Student: A phenylalanine sits in a loop beside the helices of this site, on an HTH arsR-type domain-containing protein from Actinomycetes. The binder is a nanobody, and both chains are numbered sequentially.

Target: MKDRELFHPEAGDISLDAILGALSDPIRRDVLRRIADEGALYCGDLSYDVVKSTMSHHFRVLRESGLMHTEREGKHRRITRRDNVIEQRFPGLLAAVGLPAGKGQWPD

Starting nanobody: QWQLVESGGGLVQAGGSLRLSCTASGFIFSISVMGWYRQTAGNEREWVALISSSGIIVYADSVKGRFTISRDNAKNTVYLQMNSLKPEDTAVYYCTALAIPEGETPRALYWGQGTPVTVSS

A model of the two together, with the target as the first chain:
Amino acid sequence: MKDRELFHPEAGDISLDAILGALSDPIRRDVLRRIADEGALYCGDLSYDVVKSTMSHHFRVLRESGLMHTEREGKHRRITRRDNVIEQRFPGLLAAVGLPAGKGQWPD
Amino acid sequence: QWQLVESGGGLVQAGGSLRLSCTASGFIFSISVMGWYRQTAGNEREWVALISSSGIIVYADSVKGRFTISRDNAKNTVYLQMNSLKPEDTAVYYCTALAIPEGETPRALYWGQGTPVTVSS
């Protein structure tokens, strides 16, 4: 069986508008902030005041925009940020929306 | 050589409004993401808003519903309409550009000198 049930765009296919669209929702921004603070999370570790299908939609939007990587670990899903790819493709984009890679410092 | 020039800052009472402007030159504006940042009295830097060349807009939660970003591509200008101002909005506001300067510089984040805004209680 092909293990490609979770779509992640290739670096060259990541679009700026798709990234900004994914970042337009405060839950999706908070997910990315939480991952930066903790380095990685499991989807089940996140609790928001929305139903599960809404959270699944948010995770899909983040994954398919190129901002987030999802890896299956048994019945759990581990989520990480794709900051190296985003910074290589769009230098400064994450800083511009308050989600900087690494230390979180802004350019002076 | 590029330039970002902010204007429209000043002193206003809480509940008031201000409109900031930023004119960009020396960038490929048609593919830029323009925005606003602010630095508060404690030297904390906060993202405020972004707008893409295609019109996709993102706001920080603290300003959503009160601030409106817009752009005029013919004038290479981005605007921030700030309504229902609070003392917490007191900051130096910086125009930002995620852009490519003319002359083959890679895309990067640039910002101007800033325009101060003071909101008195």
């Amino acid at each position: 069986m092909k293990d490609r049930e979770l779509f992640h765009p290739e670096a060259g296919d990541i679009s700026l508008d798709a990234i900004l669209g994914a970042l337009s929702d405060p839950i999706r921004r908070d997910v990315l902030r939480r991952i930066a603070d903790e380095g990685a999370l499991y989807c089940g570790d996140l609790s928001y005041d929305v139903v599960k299908s809404t959270m699944s939609h948010h995770f899909r939007v983040l994954r398919e925009s190129g901002l987030m990587h999802t890896e299956r670990e048994g019945k759990h899903r581990r989520i990480t940020r794709r900051d190296n790819v985003i910074e290589q493709r769009f230098p400064g984009l994450l800083a511009a929306v308050g989600l900087p890679a690494g230390k979180g410092q802004w350019p002076d | 050589q590029w330039q970002l020039v902010e204007s429209g800052g000043g002193l206003v009472q809480a509940g008031g409004s201000l409109r900031l402007s930023c004119t960009a030159s020396g960038f490929i504006f048609s593919i830029s993401v323009m925005g606003w940042y602010r630095q508060t009295a404690g030297n904390e830097r906060e993202w405020v808003a972004l707008i893409s060349s295609s019109g996709i807009i993102v706001y920080a939660d603290s300003v959503k519903g009160r601030f409106t970003i817009s752009r005029d591509n013919a004038k290479n200008t981005v605007y921030l309409q700030m309504n229902s101002l609070k003392p917490e909005d007191t900051a130096v506001y910086y125009c930002t550009a995620l852009a490519i300067p003319e002359g083959e510089t890679p895309r990067a984040l640039y910002w101007g000198q800033g325009t101060p805004v003071t909101v008195s209680s």

How do they meet?

Tutor: The nanobody's CDR2 lies against the target's Asp17, Leu20 and Ser24, while its CDR3 and framework cover the stretch from Gly92 to Val97. These structures, like every effect on binding here, come from a model's predictions, not from measurements.

Student: What does Val58Met + Arg107Trp do to the nanobody?

Tutor: It is predicted to improve binding, and both edits carry forward. In CDR2, Met58 keeps valine's contacts with target Leu20 and Ser24 and also reaches Leu23 and Val97. In CDR3, Arg107 only grazes target Leu16, Phe90 and Pro91, whereas tryptophan packs against them and hydrogen-bonds to the Pro91 backbone. Better hydrophobic coverage probably outweighs the loss of binder Asp61's salt bridge to target Arg29, but neither edit can be credited alone.

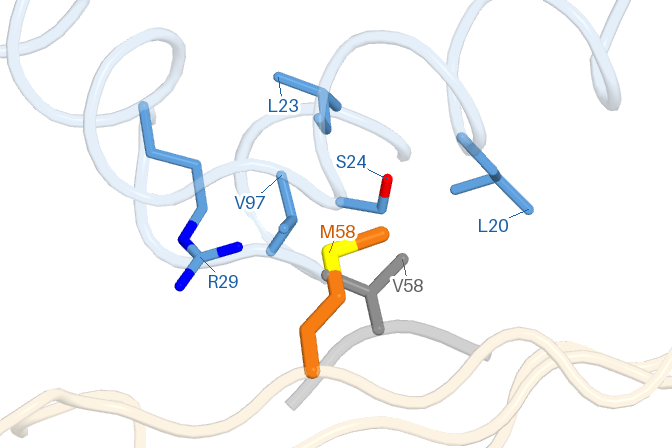
Val58Met near target Leu20, Leu23, Ser24, Arg29 and Val97, with the old side chain gray, the new one orange and the target's residues blue. Dashes in these pictures mark polar contacts in a single prediction; some don't hold up in repeat predictions, and the text doesn't count them.

Student: Building on that, what about Ala108Gly?

Tutor: Predicted binding is much weaker. Ala108 in CDR3 only brushes target Pro91, yet with glycine the nanobody has no reliable placement. Extra flexibility may unsettle the loop.

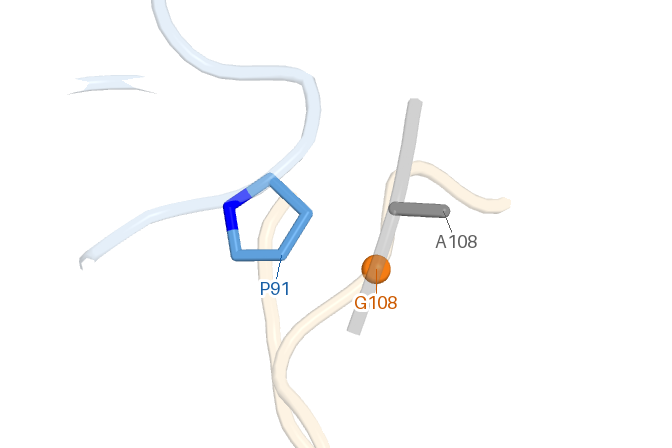
Ala108Gly beside target Pro91.

Student: And a larger residue, Ala108Arg?

Tutor: That also ranks far worse, with no dependable pose. A long, charged side chain may not fit beside target Pro91.

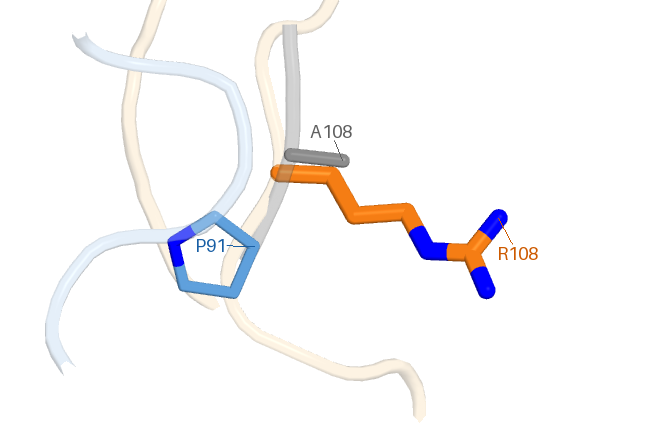
Ala108Arg beside target Pro91.

Student: What about Trp107Arg + Ala108Gly?

Tutor: Predicted binding is sharply reduced, and the pose is uncertain. The ring that covers target Leu16, Phe90 and Pro91 is gone, but the glycine alone already causes a large drop, so arginine's share is unknown.

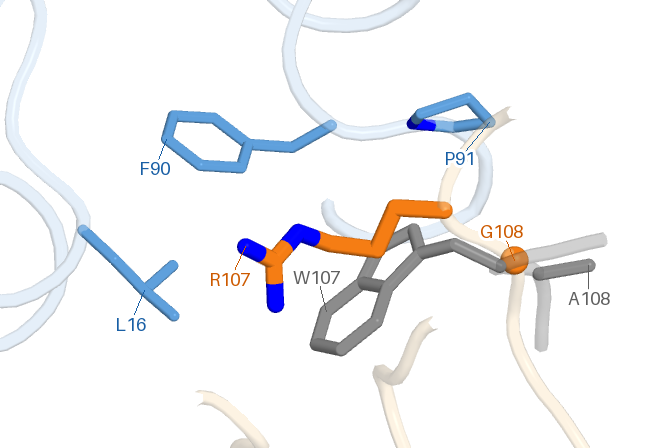
Trp107Arg + Ala108Gly with target Leu16, Phe90 and Pro91.

Student: How does Ser52Met fare in CDR2?

Tutor: It is predicted to impair binding severely. Serine sits just within reach of target Leu20, and the methionine variant cannot be placed with confidence. There may be too little room for it.

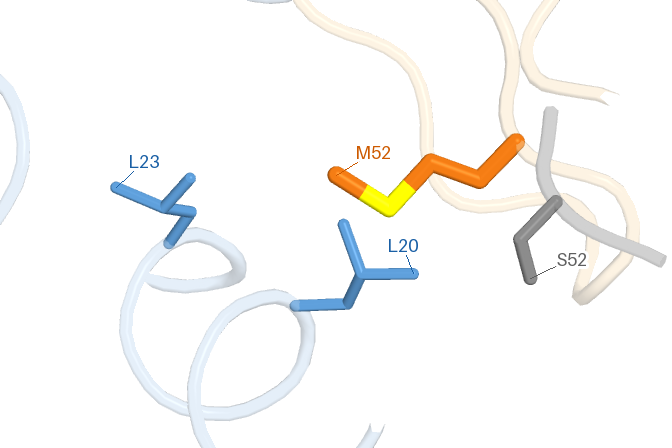
Ser52Met near target Leu20 and Leu23.

Student: What happens with Trp107Ile?

Tutor: The variant ranks far worse and has no trustworthy pose. Isoleucine is hydrophobic too, but its side chain cannot hydrogen-bond to target Pro91, and it is probably too small to span Leu16 and Phe90.

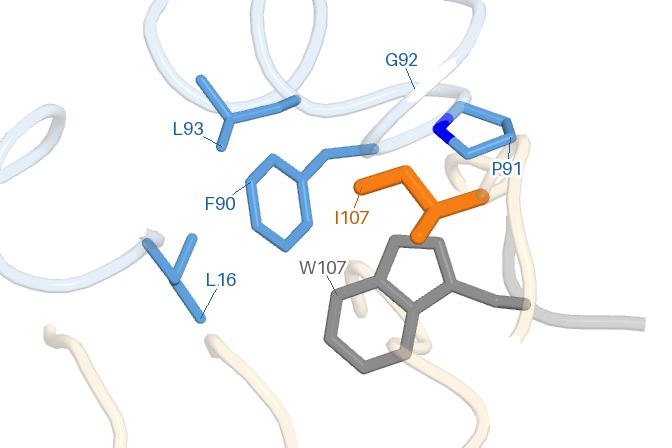
Trp107Ile laid onto the earlier pose, with target Leu16 and Phe90 through Leu93.

Student: And Ser54Lys?

Tutor: Predicted binding is far weaker. This CDR2 serine lightly touches target Asp17, so lysine might seem to offer a salt bridge, but no convincing complex emerges. A nearby opposite charge is evidently no guarantee.

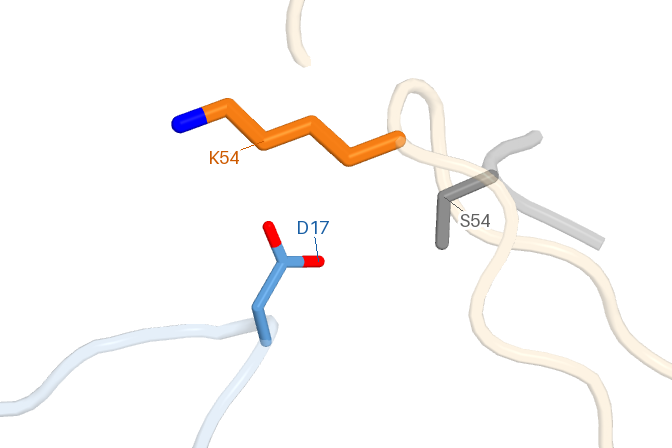
Ser54Lys beside target Asp17.

Student: What does Val33Ile do in CDR1?

Tutor: It ranks far worse. Valine skims target Leu16 and Leu20, and isoleucine skims Leu16 and Leu93. Elsewhere, the binder's framework residues Tyr37 and Trp47 lose hydrogen bonds to the backbone of target Ala95 and Ala96. The added bulk may disturb how the framework sits.

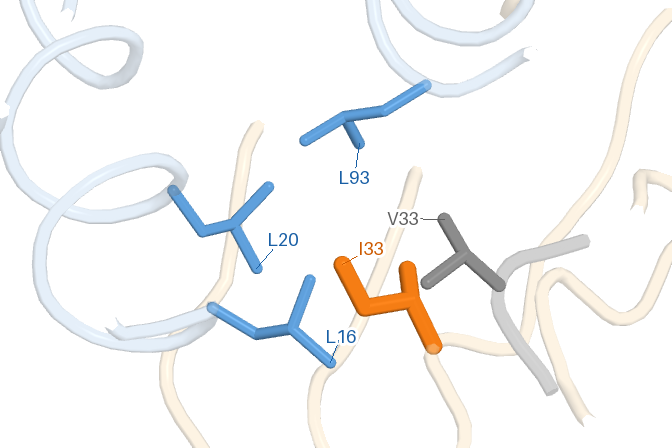
Val33Ile with target Leu16, Leu20 and Leu93.

Student: How about Met58Ile + Ala108Ser?

Tutor: Predicted binding is greatly reduced. Ile58 retains target Leu20 and Ser24 but loses Leu23 and Val97, while Ser108, like alanine, hardly meets Pro91. The pose shifts and the same framework hydrogen bonds disappear. Methionine's reach may matter, though the two edits cannot be separated.

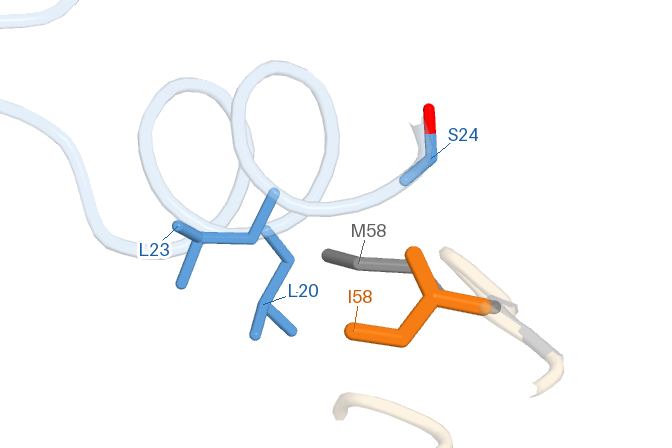
Met58Ile with target Leu20, Leu23 and Ser24, the earlier binder laid onto the variant's pose.

Student: And Leu109Gln in CDR3?

Tutor: This is predicted to impair binding heavily. Leucine rests on target Gly92, Ala95 and Ala96, whereas glutamine keeps only a faint contact with Ala96. A polar amide probably suits these small nonpolar residues poorly.

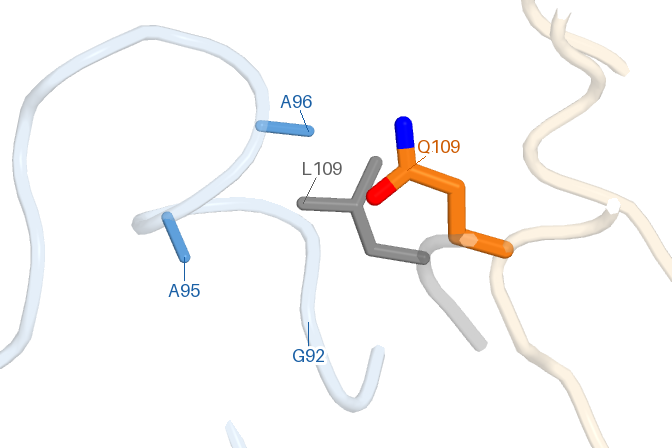
Leu109Gln with target Gly92, Ala95 and Ala96.

Student: What about Leu98Tyr in the same loop?

Tutor: Predicted binding is stronger, making this the best design so far. Tyrosine keeps leucine's contacts with target Gly92, Leu93 and Ala96, adds packing against Phe90 and Pro91, and hydrogen-bonds to the backbone of both. A ring tipped with a hydroxyl seems well matched to a nonpolar loop with exposed backbone groups.

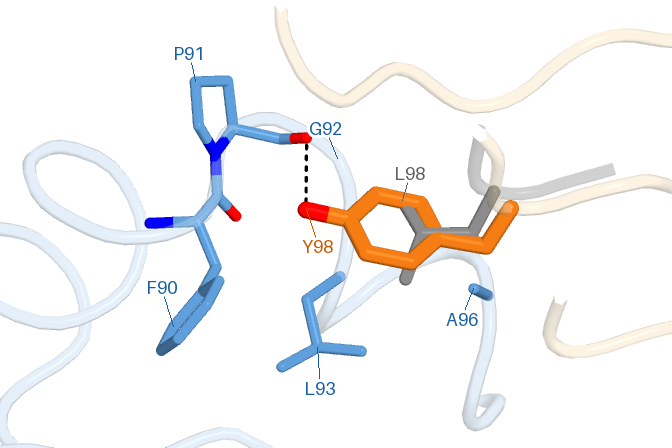
Leu98Tyr with target Phe90 through Leu93 and Ala96.

Student: From there, what does Tyr98Ile do?

Tutor: It ranks far worse. Isoleucine loses those hydrogen bonds and merely grazes target Leu93. The pose shifts, and new hydrogen bonds from binder Ser52 and Ser54 to target Asp17 apparently cannot compensate.

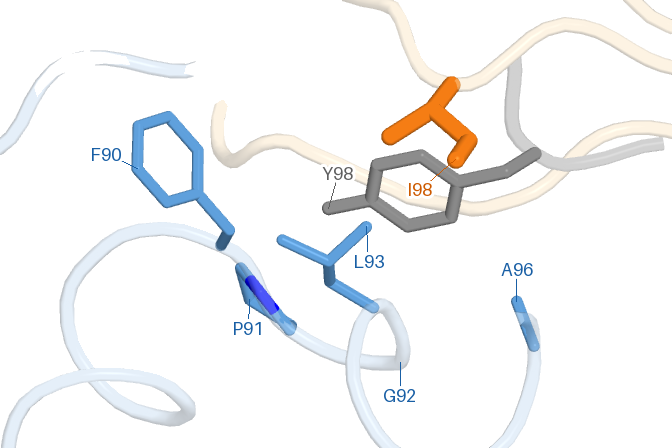
Tyr98Ile with target Phe90 through Leu93 and Ala96.

Student: And Ser52Leu + Tyr98Leu?

Tutor: Predicted binding is much weaker, with no reliable pose. The variant gives up tyrosine's hydrogen bonds and adds bulk near target Leu20, and either could contribute.

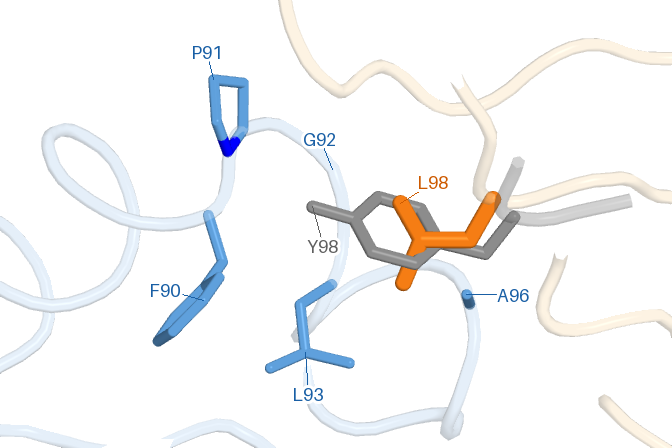
Tyr98Leu with target Phe90 through Leu93 and Ala96.

Student: What about Met58Tyr + Tyr98Met?

Tutor: The pair ranks far worse, and its placement is uncertain. A rigid ring may fit poorly where methionine lies along target Leu20 and Leu23, and Met98 lacks a hydroxyl for the target's loop. Their separate effects are unknown.

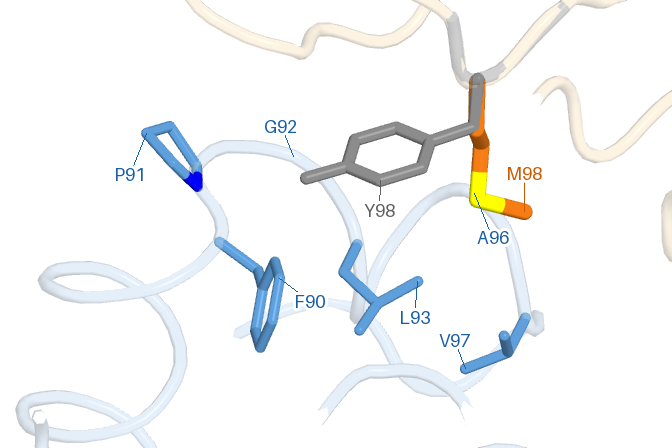
Tyr98Met laid onto the earlier pose, with target Phe90 through Leu93, Ala96 and Val97.

Student: How does Trp107Val compare?

Tutor: Predicted binding is strongly reduced. Tryptophan lies against target Leu16 and Phe90, while valine only brushes Pro91. Together with the isoleucine variant, this suggests that the position needs a broad side chain as well as a hydrophobic one.

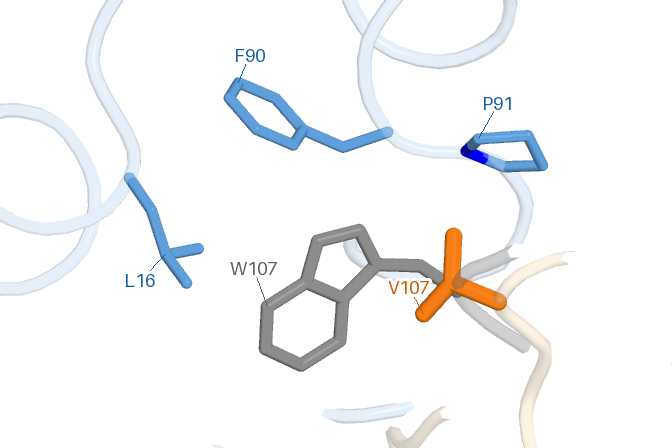
Trp107Val with target Leu16, Phe90 and Pro91.

Student: And Tyr59Asp + Tyr98Ser?

Tutor: That ranks far worse and yields no credible pose. Tyr59 in CDR2 scarcely touches target Arg29, whereas Tyr98 is closely engaged with the target's loop. Shortening the latter to serine is a plausible cause, but this variant does not isolate it.

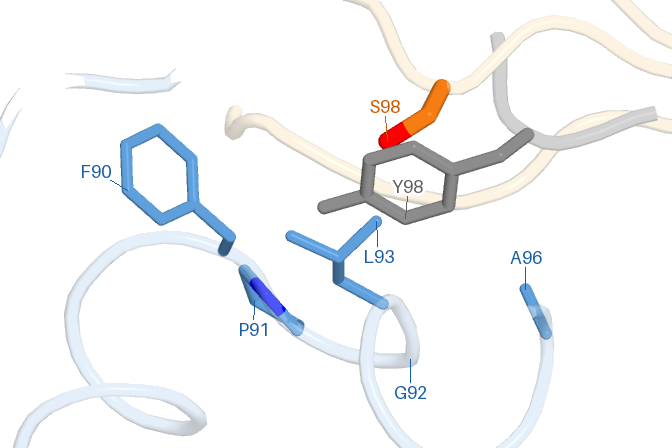
Tyr98Ser with target Phe90 through Leu93 and Ala96.

Student: What does Tyr59Glu do?

Tutor: Predicted binding is improved, and the edit is kept. Glutamate, like tyrosine, makes only marginal contact with target Arg29, so its own contacts do not explain the gain. The pose shifts: binder Val33 settles against target Leu16 and Leu20, and binder Tyr37 moves its hydrogen bond from target Ala95 to Ala96, where binder Trp47 loses one.

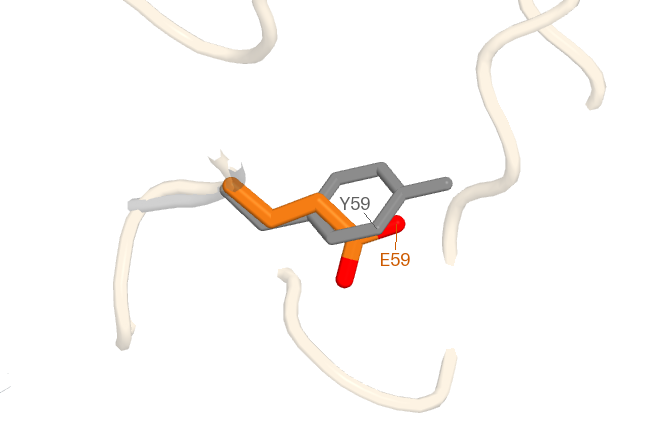
Tyr59Glu, with the earlier binder laid onto the variant's pose and no target residue close enough to be drawn.

Student: And Tyr98Leu alone, on that design?

Tutor: It is predicted to impair binding greatly. Tyrosine here packs against target Leu16, Phe90 and Leu93 and still bonds to the Phe90 and Pro91 backbone. Leucine only skims Leu16 and Leu93, which supports a role for the ring, the hydroxyl or both.

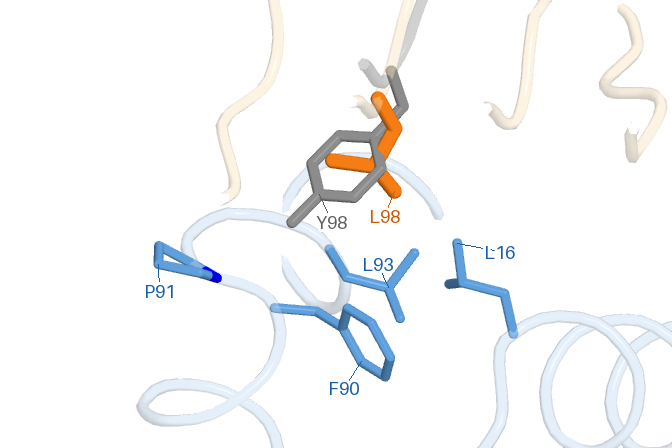
Tyr98Leu with target Leu16, Phe90, Pro91 and Leu93.

Student: What about Leu50Asp + Ser54Thr in CDR2?

Tutor: Predicted binding is far weaker, with no dependable pose. Aspartate puts a charge where leucine lightly meets target Leu20 and Val97, and threonine's methyl may disturb the hydrogen bond that serine makes to target Asp17. Either edit could be responsible.

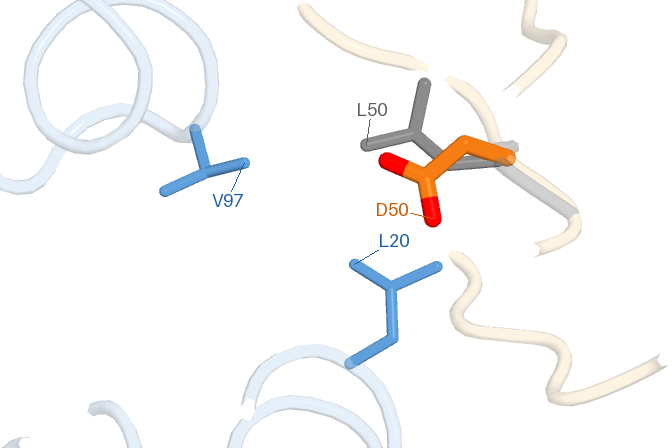
Leu50Asp laid onto the earlier pose, with target Leu20 and Val97.

Student: Which design is best overall?

Tutor: The one carrying Val58Met + Tyr59Glu + Leu98Tyr + Arg107Trp. It ranks far better than the start, and its interface is predicted with confidence.

Final nanobody: QWQLVESGGGLVQAGGSLRLSCTASGFIFSISVMGWYRQTAGNEREWVALISSSGIIMEADSVKGRFTISRDNAKNTVYLQMNSLKPEDTAVYYCTAYAIPEGETPWALYWGQGTPVTVSS

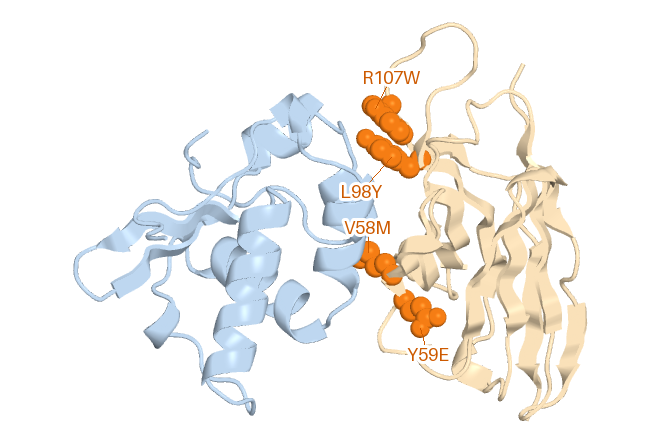
The whole final complex, with the target pale blue, the binder pale orange and the side chains that differ from the start as orange spheres.

Student: So what does this target want from a binder?

Tutor: The predictions favor large aromatics against target Leu16 and Phe90: tryptophan at binder position 107, and tyrosine at 98, which also hydrogen-bonds to the loop's backbone. In the favored design, flexible Met58 reaches target Leu23 and Val97, Val33 and Ile56 cover target Leu20, and small Ser52 and Ser54 bond to target Asp17. The framework's Tyr37 and Trp47 hold the backbone of target Ala96 and Val97, and its Asp61 pairs with target Arg29. Glutamate is preferred to tyrosine at binder position 59, for unclear reasons.

On the binder, the predictions argue against smaller aliphatic residues at 98 or 107, extra bulk at 33 or 52, lysine at 54 and glutamine at 109. They also favor keeping Ala108, since even a residue that hardly meets the target can be costly to change.